Client: The target is a cytochrome c domain-containing protein: MKHTLLLIAGLVAAPLALAQDELGKTTYATCSACHAPDGQGLALGPTMKMAPALSNSKIVNGDPAVLALVILKGIQKDPANTAIAGMMAPLGAALDDAKLAAVMTYVRSSFGNKSAAVTEAEAKGYREKWKDINAPVTRAKIEEVSKK

The starting minibinder is: MDKALKRFFHHNFQVLLGIVAELKRQNPDNQAGLDELDEIEAQVNEALAGVAAITEGHDEEDVDNTNMATFGRIAGKLRSLRKRLAQ

Structure prediction before any mutation:
Amino acid sequence: MKHTLLLIAGLVAAPLALAQDELGKTTYATCSACHAPDGQGLALGPTMKMAPALSNSKIVNGDPAVLALVILKGIQKDPANTAIAGMMAPLGAALDDAKLAAVMTYVRSSFGNKSAAVTEAEAKGYREKWKDINAPVTRAKIEEVSKK
Amino acid sequence: MDKALKRFFHHNFQVLLGIVAELKRQNPDNQAGLDELDEIEAQVNEALAGVAAITEGHDEEDVDNTNMATFGRIAGKLRSLRKRLAQ
Repeated sequence: MKHTLLLIAGLVAAPLALAQDELGKTTYATCSACHAPDGQGLALGPTMKMAPALSNSKIVNGDPAVLALVILKGIQKDPANTAIAGMMAPLGAALDDAKLAAVMTYVRSSFGNKSAAVTEAEAKGYREKWKDINAPVTRAKIEEVSKK
Repeated sequence: MDKALKRFFHHNFQVLLGIVAELKRQNPDNQAGLDELDEIEAQVNEALAGVAAITEGHDEEDVDNTNMATFGRIAGKLRSLRKRLAQ
């Protein structure tokens, strides 16, 4: 009786955790075009990358509302930053709340990062929070919302 | 948001063209590499033409999905080729 209940509970929990991990991993394939499969940014030369590394990123590991903002709305190109060639895309139209939560969780717990998971309900709340932003954000805006 | 999406994809595909040009300069005697770079360049130019054709009222989800998939495919080819050329 006790052993049967433990096995059933373990089996149910394991498939659900694998499904969330798999969704985050497959959703990250879109991000890996610029951030690379290893999260270090696609190298374009010895000193230039398509996108910044995600490991130890303040945005990735900080307030998840800020990470959601940059994923949903994108970031304006900073012309003073010559080390990063690409532009971070506004992906809000391509990512439903489940995919947003899963990919946020994936990057926050991959590449050496150890930040808390993001639930679908939290991702939905972040999309609602940022609904009135209709253009890519500046670094100044990101800094402002990070201070809270 | 059509203008932001067009600007994003136009910029990022232009970066790929810059990479192609640099790899050609670095590998002038590798004909197989140059042939692959010519094929990749043609694919980037085709993608840029598609971005230029995006009109107001285009489905933003379709634009995102189509152009991110195309960018990812071409960037992956360039990453793989750059790695092989460096060997």

Consultant: The structures and binding effects discussed here are all predictions, not measurements.

Client: What does Asn12Trp do in the binder's first helix?

Consultant: Asn12 touches target Met50 and hydrogen-bonds to the Met87 backbone. Predicted binding is far weaker with tryptophan. No reliable pose emerges, perhaps because the double ring is too large here.

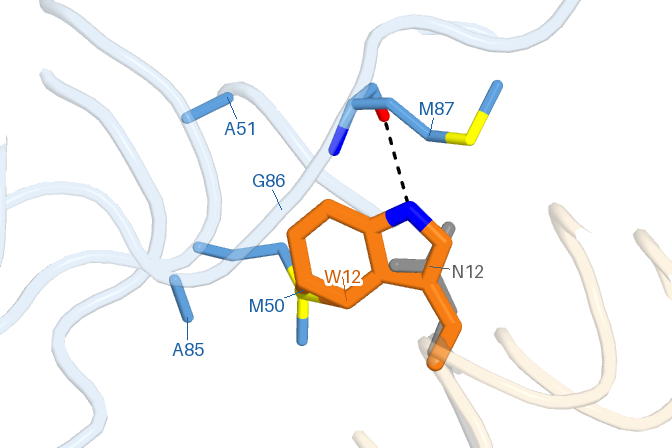
Asn12Trp near target Met50 and Met87, with the old side chain gray, the new one orange and target residues blue. Here and below, any dashes link polar atoms that lie close in one sampled model; the discussion ignores those that don't recur across predictions.

Client: And Phe8Arg, one turn earlier?

Consultant: Phe8 rests against target Met87, Met88 and Ala89. The predicted effect is strongly negative. This mutant also lacks a convincing pose; a long, positively charged side chain may suit that patch poorly.

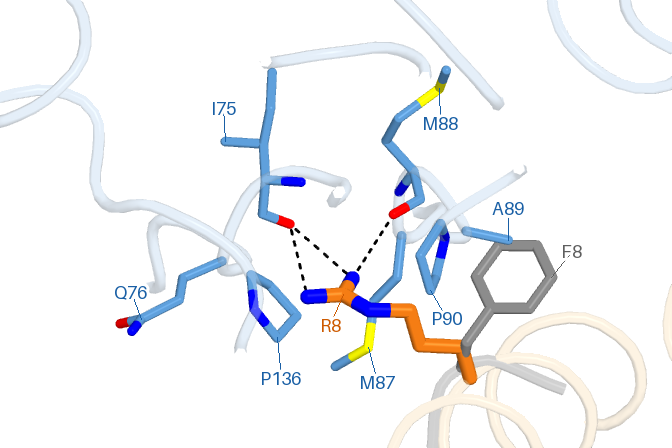
Phe8Arg beside target Met87, Met88 and Ala89.

Client: What about Glu61Ala, in the third helix?

Consultant: Glu61 contacts target Ala93. Predicted binding is stronger, making this the best design so far. Alanine keeps the contact, so removing charge beside a nonpolar residue may be what helps.

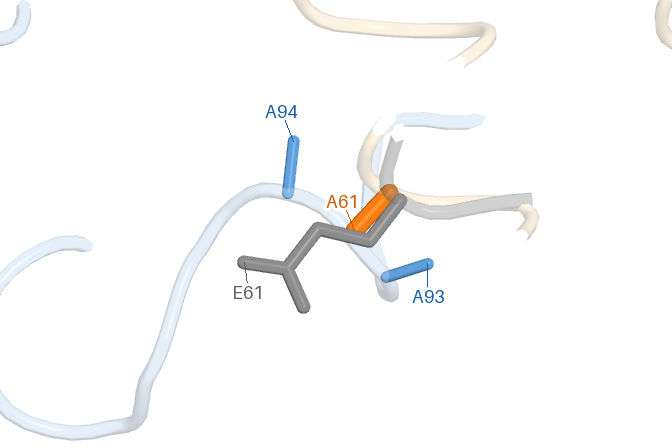
Glu61Ala near target Ala93 and Ala94.

Client: Suppose we add Leu5Trp/Gly72Met?

Consultant: Leu5 touches target Pro90, while Gly72 grazes target Ala33. Together they make predicted binding much weaker. Tryptophan retains Pro90 and methionine reaches target Thr30 and Leu91, but binder positions 60, 61 and 64 lose contacts with target Ala93 and Ala94. Added bulk may displace the third helix.

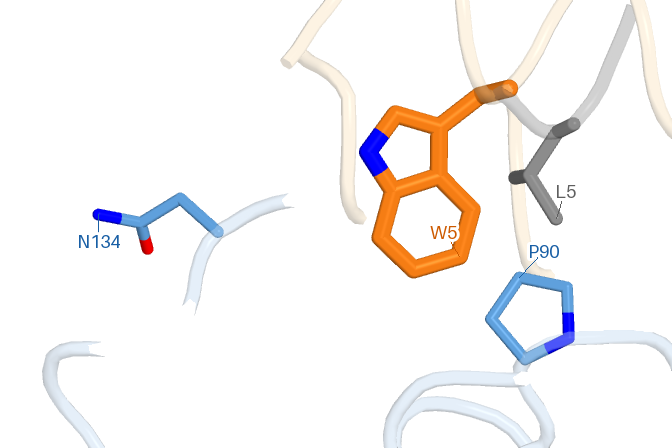
Leu5Trp near target Pro90 and Asn134.

Client: How does Glu60His fare?

Consultant: Glu60 lies against target Ala93. The predicted effect is negative. Histidine hardly reaches Ala93, and binder Ala61 loses it too, suggesting a looser local fit.

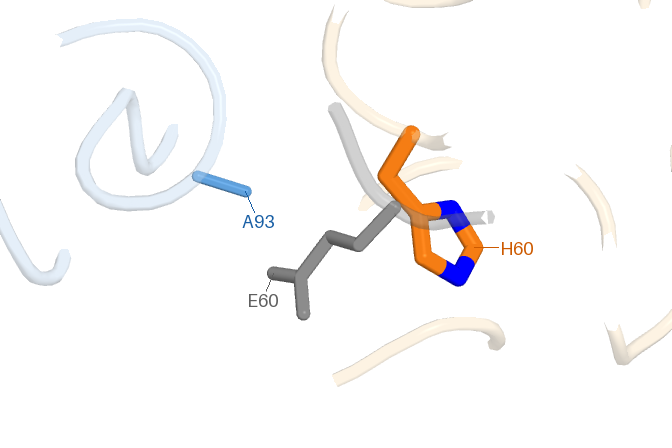
Glu60His beside target Ala93.

Client: And Glu60Ile/Ala75Trp?

Consultant: Glu60 has that Ala93 contact, and Ala75 just brushes target Ala33 and Leu42. Predicted binding becomes far weaker. There is no dependable pose; crowding by tryptophan is plausible, but neither substitution is tested alone.

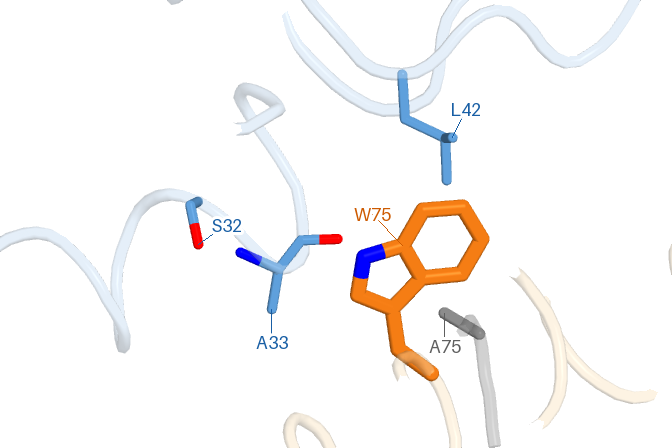
Ala75Trp near target Ala33 and Leu42.

Client: What happens with His11Asn/Asn12Phe?

Consultant: His11 touches target Lys77, Gly86 and Met87 and hydrogen-bonds to the Ala85 backbone, while Asn12 bonds to the target's Met87 backbone. The pair has a large negative predicted effect. The binder cannot be placed reliably, possibly because both hydrogen bonds are disturbed at once.

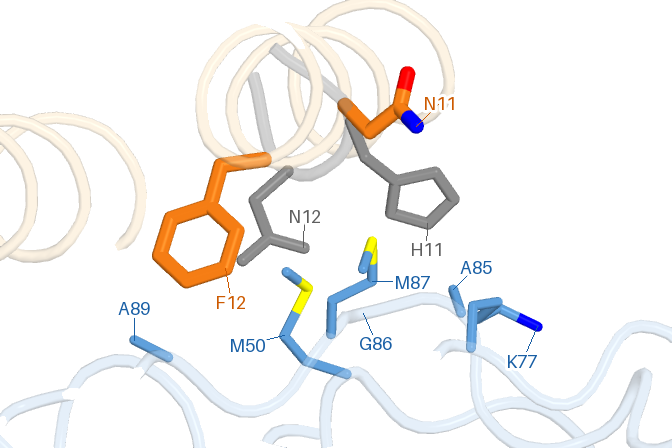
His11Asn/Asn12Phe laid onto the earlier design's pose, near target Ala85 and Met87.

Client: What about Phe71Asn in the third helix?

Consultant: Phe71 sits against target Ala33, Cys34 and Met50. This mutant is predicted to bind more weakly. Asparagine keeps only Ala33, probably being too small and polar to replace the ring.

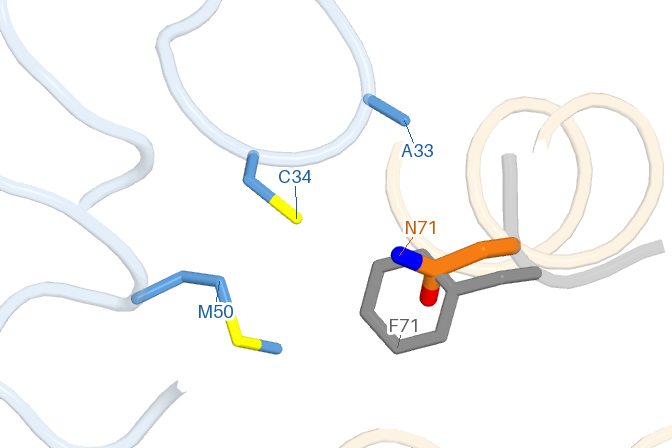
Phe71Asn facing target Ala33, Cys34 and Met50.

Client: And Asp64Ile, two turns earlier?

Consultant: Asp64 meets target Leu91 and Ala94. Predicted binding is much stronger, so the substitution joins Glu61Ala in the best design so far. Isoleucine keeps both contacts and adds target Ala93. Matching this hydrophobic patch apparently outweighs contacts lost by binder Ala61 and Arg82.

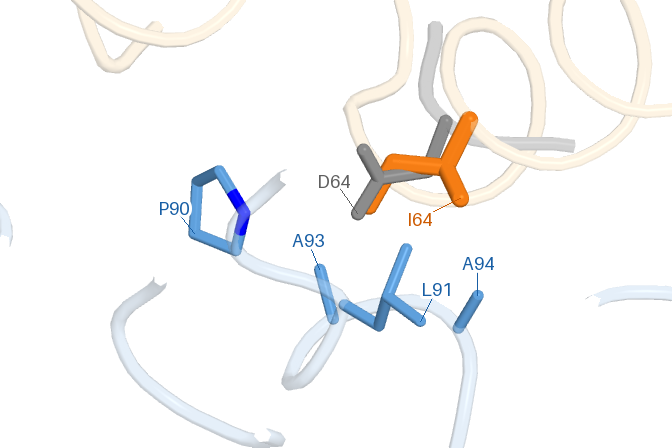
Asp64Ile against target Leu91, Ala93 and Ala94.

Client: How about Asp2Ile/Ile19Val?

Consultant: Asp2, near the binder's tip, skims target Pro90, and Ile19 touches target Leu44. The predicted effect is positive, and both are carried forward. Valine retains Leu44, Ile2 has no lasting contact, and binder Met1 gains target Lys73, Asn134 and Ala135. The tip may settle better, though neither substitution can be credited separately.

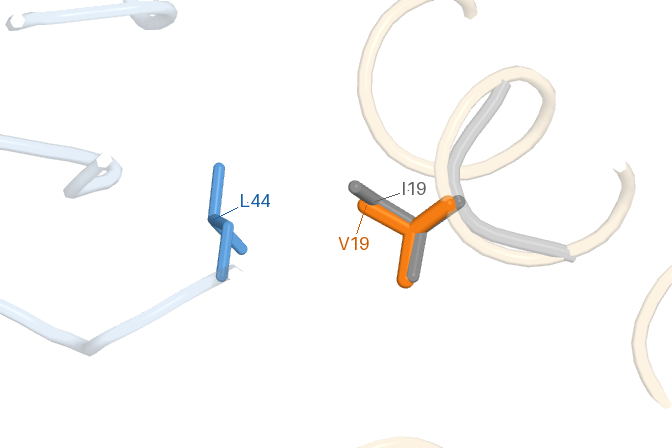
Ile19Val beside target Leu44.

Client: What does Val15Ser do?

Consultant: Val15, in the first helix, contacts target Met50 and Ala85. Serine weakens predicted binding. It hydrogen-bonds to the Ala85 backbone, which seemingly fails to repay the lost nonpolar packing.

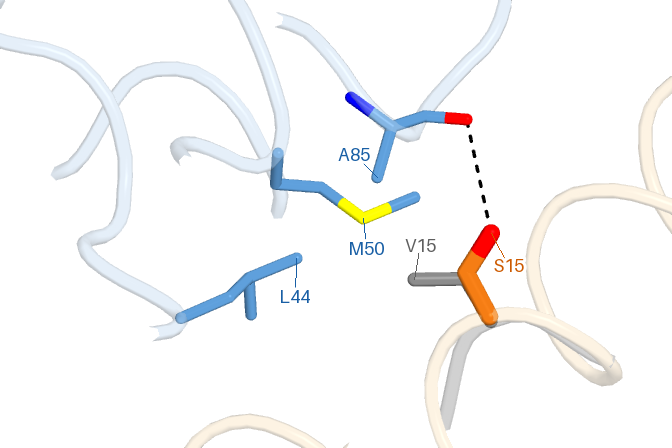
Val15Ser near target Met50 and Ala85.

Client: And Phe8Asp/Arg79Val?

Consultant: Phe8 now spans target Gly74, Ile75, Met87 through Pro90, and Pro136; Arg79 touches target Leu42. Predicted binding is stronger, and this becomes the best design so far. Aspartate keeps only Met87 and Ala89, while valine retains Leu42. Binder Ala4 gains packing against target Pro90, as does Asn12 against Met87. Valine may suit the leucine better, but the contacts do not clearly explain the gain.

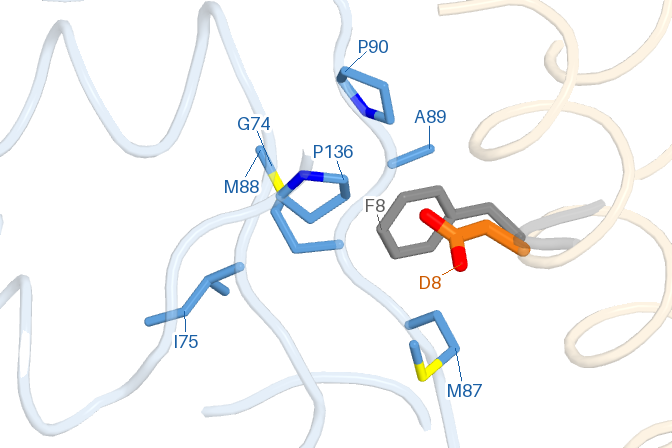
Phe8Asp near target Ile75, Met87, Ala89 and Pro136.

Client: What about Phe9Val next door?

Consultant: Phe9 touches target Ala89. Predicted binding is essentially unchanged, so phenylalanine stays. Valine makes no consistent contact, suggesting that this one is dispensable.

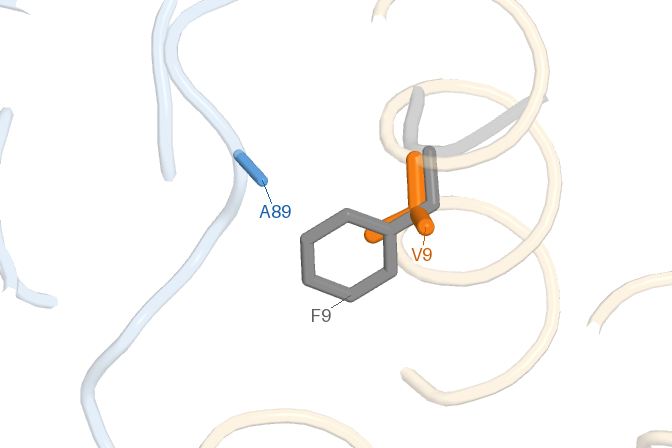
Phe9Val near target Ala89.

Client: And Asn12Phe by itself?

Consultant: Asn12 contacts target Met50 and Met87, with its backbone hydrogen bond. The predicted effect is neutral, and asparagine remains. Phenylalanine loses the bond but touches both methionines and target Ala89, which may compensate. That casts suspicion on His11Asn in the earlier pair, although the surrounding binder has since changed.

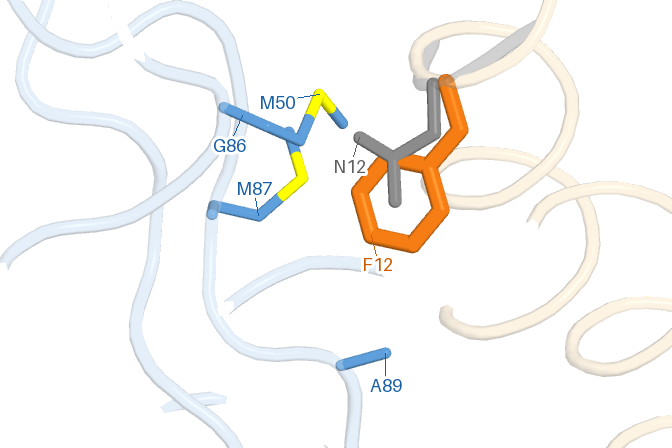
Asn12Phe among target Met50, Met87 and Ala89.

Client: How does Asp8Gly compare?

Consultant: Asp8 meets target Met87 and Ala89. Predicted binding stays about level, so aspartate is kept. Glycine only grazes Met87, implying that the aspartate side chain contributes little.

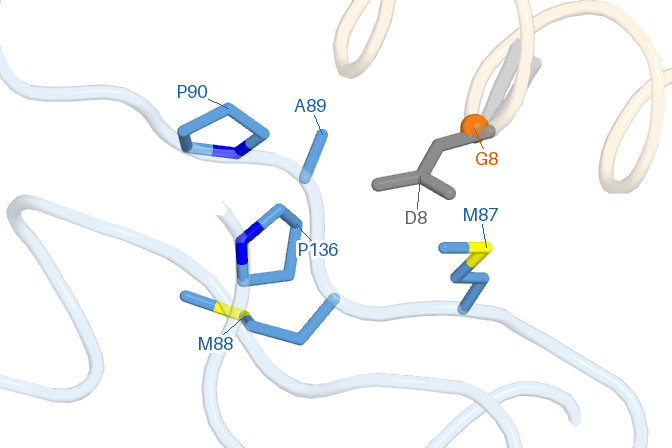
Asp8Gly near target Met87 and Ala89.

Client: And Asp8Trp/Arg82Leu?

Consultant: Asp8 has those same contacts, and Arg82, in the third helix, touches target Leu44 and Gly45. The pair's predicted effect is negative. Tryptophan spreads across the target, reaching Ile75, Gln76 and Pro136 and hydrogen-bonding to the Met88 backbone, while leucine keeps only Leu44. Binder Ala4 and Asn12 lose some packing, so the ring may shift the helix, or losing arginine may be the cost.

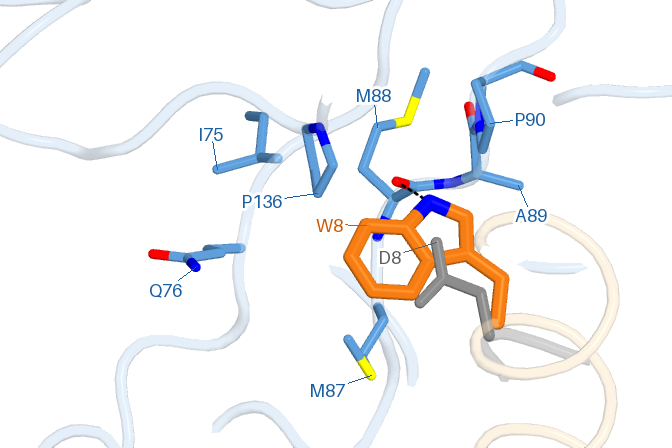
Asp8Trp near target Ile75, Gln76, Met88 and Pro136.

Client: What does Ala4Tyr do?

Consultant: Ala4, early in the first helix, contacts target Pro90 and Pro136. Little changes in predicted binding, and alanine stays. Tyrosine swaps Pro90 for target Ala135, apparently an even trade.

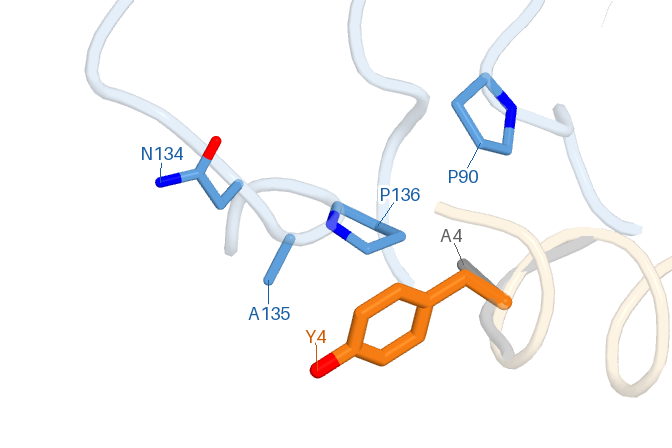
Ala4Tyr near target Pro90, Ala135 and Pro136.

Client: And Asp8Tyr/Met68Leu?

Consultant: Asp8 touches target Met87 and Ala89, and Met68 touches target Thr30. The predicted effect is neutral, so neither is adopted. Leucine retains Thr30; tyrosine adds target Ile75, Met88 and Pro136 and a hydrogen bond to the Ile75 backbone. Packing lost by binder Ala4 and Asn12 may offset those gains.

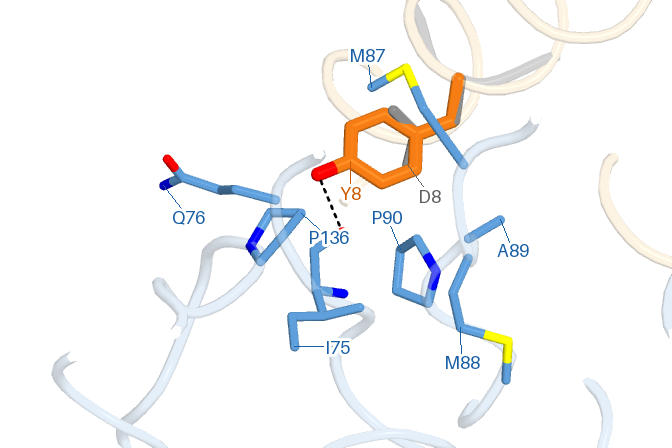
Asp8Tyr near target Ile75, Met88 and Pro136.

Client: Which design is best overall?

Consultant: The one carrying Asp2Ile/Phe8Asp/Ile19Val/Glu61Ala/Asp64Ile/Arg79Val. Its predicted binding is far stronger than the starting design's, and its interface is modelled with confidence. Its sequence is: MIKALKRDFHHNFQVLLGVVAELKRQNPDNQAGLDELDEIEAQVNEALAGVAAITEGHDEADVINTNMATFGRIAGKLVSLRKRLAQ

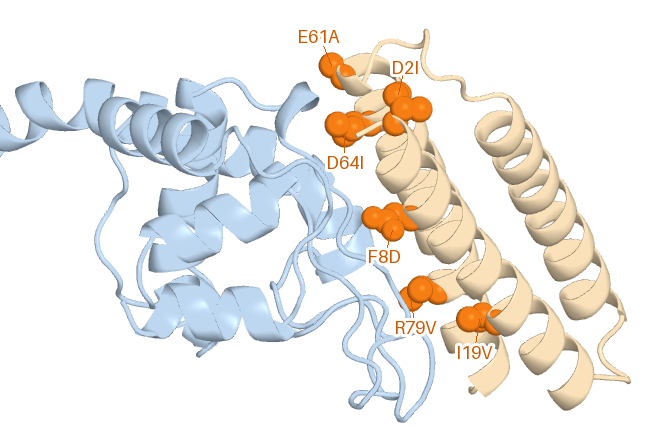
The final complex, with the target pale blue, the binder pale orange and side chains that differ from the start as orange spheres.

Client: So what does this target want from a binder?

Consultant: On the binder's third helix, the predictions favor nonpolar side chains: above all isoleucine at 64 against target Leu91, Ala93 and Ala94, along with alanine at 61 and phenylalanine at 71 against target Ala33, Cys34 and Met50. On the first helix they favor nonpolar Val15 and probably His11, with its bond to the target backbone. Binder position 12 accepts asparagine or, in the final setting, phenylalanine. Valines at 19 and 79 fit against target Leu44 and Leu42, though their support comes only from paired substitutions.

Binder position 8 needs no large side chain, and extra contacts there do not guarantee stronger predicted binding. The predictions argue against arginine at 8, tryptophan at 12, histidine at 60 and small polar residues at 15 or 71. They also disfavor the bulky pairs Leu5Trp/Gly72Met and Glu60Ile/Ala75Trp, as well as His11Asn/Asn12Phe and Asp8Trp/Arg82Leu.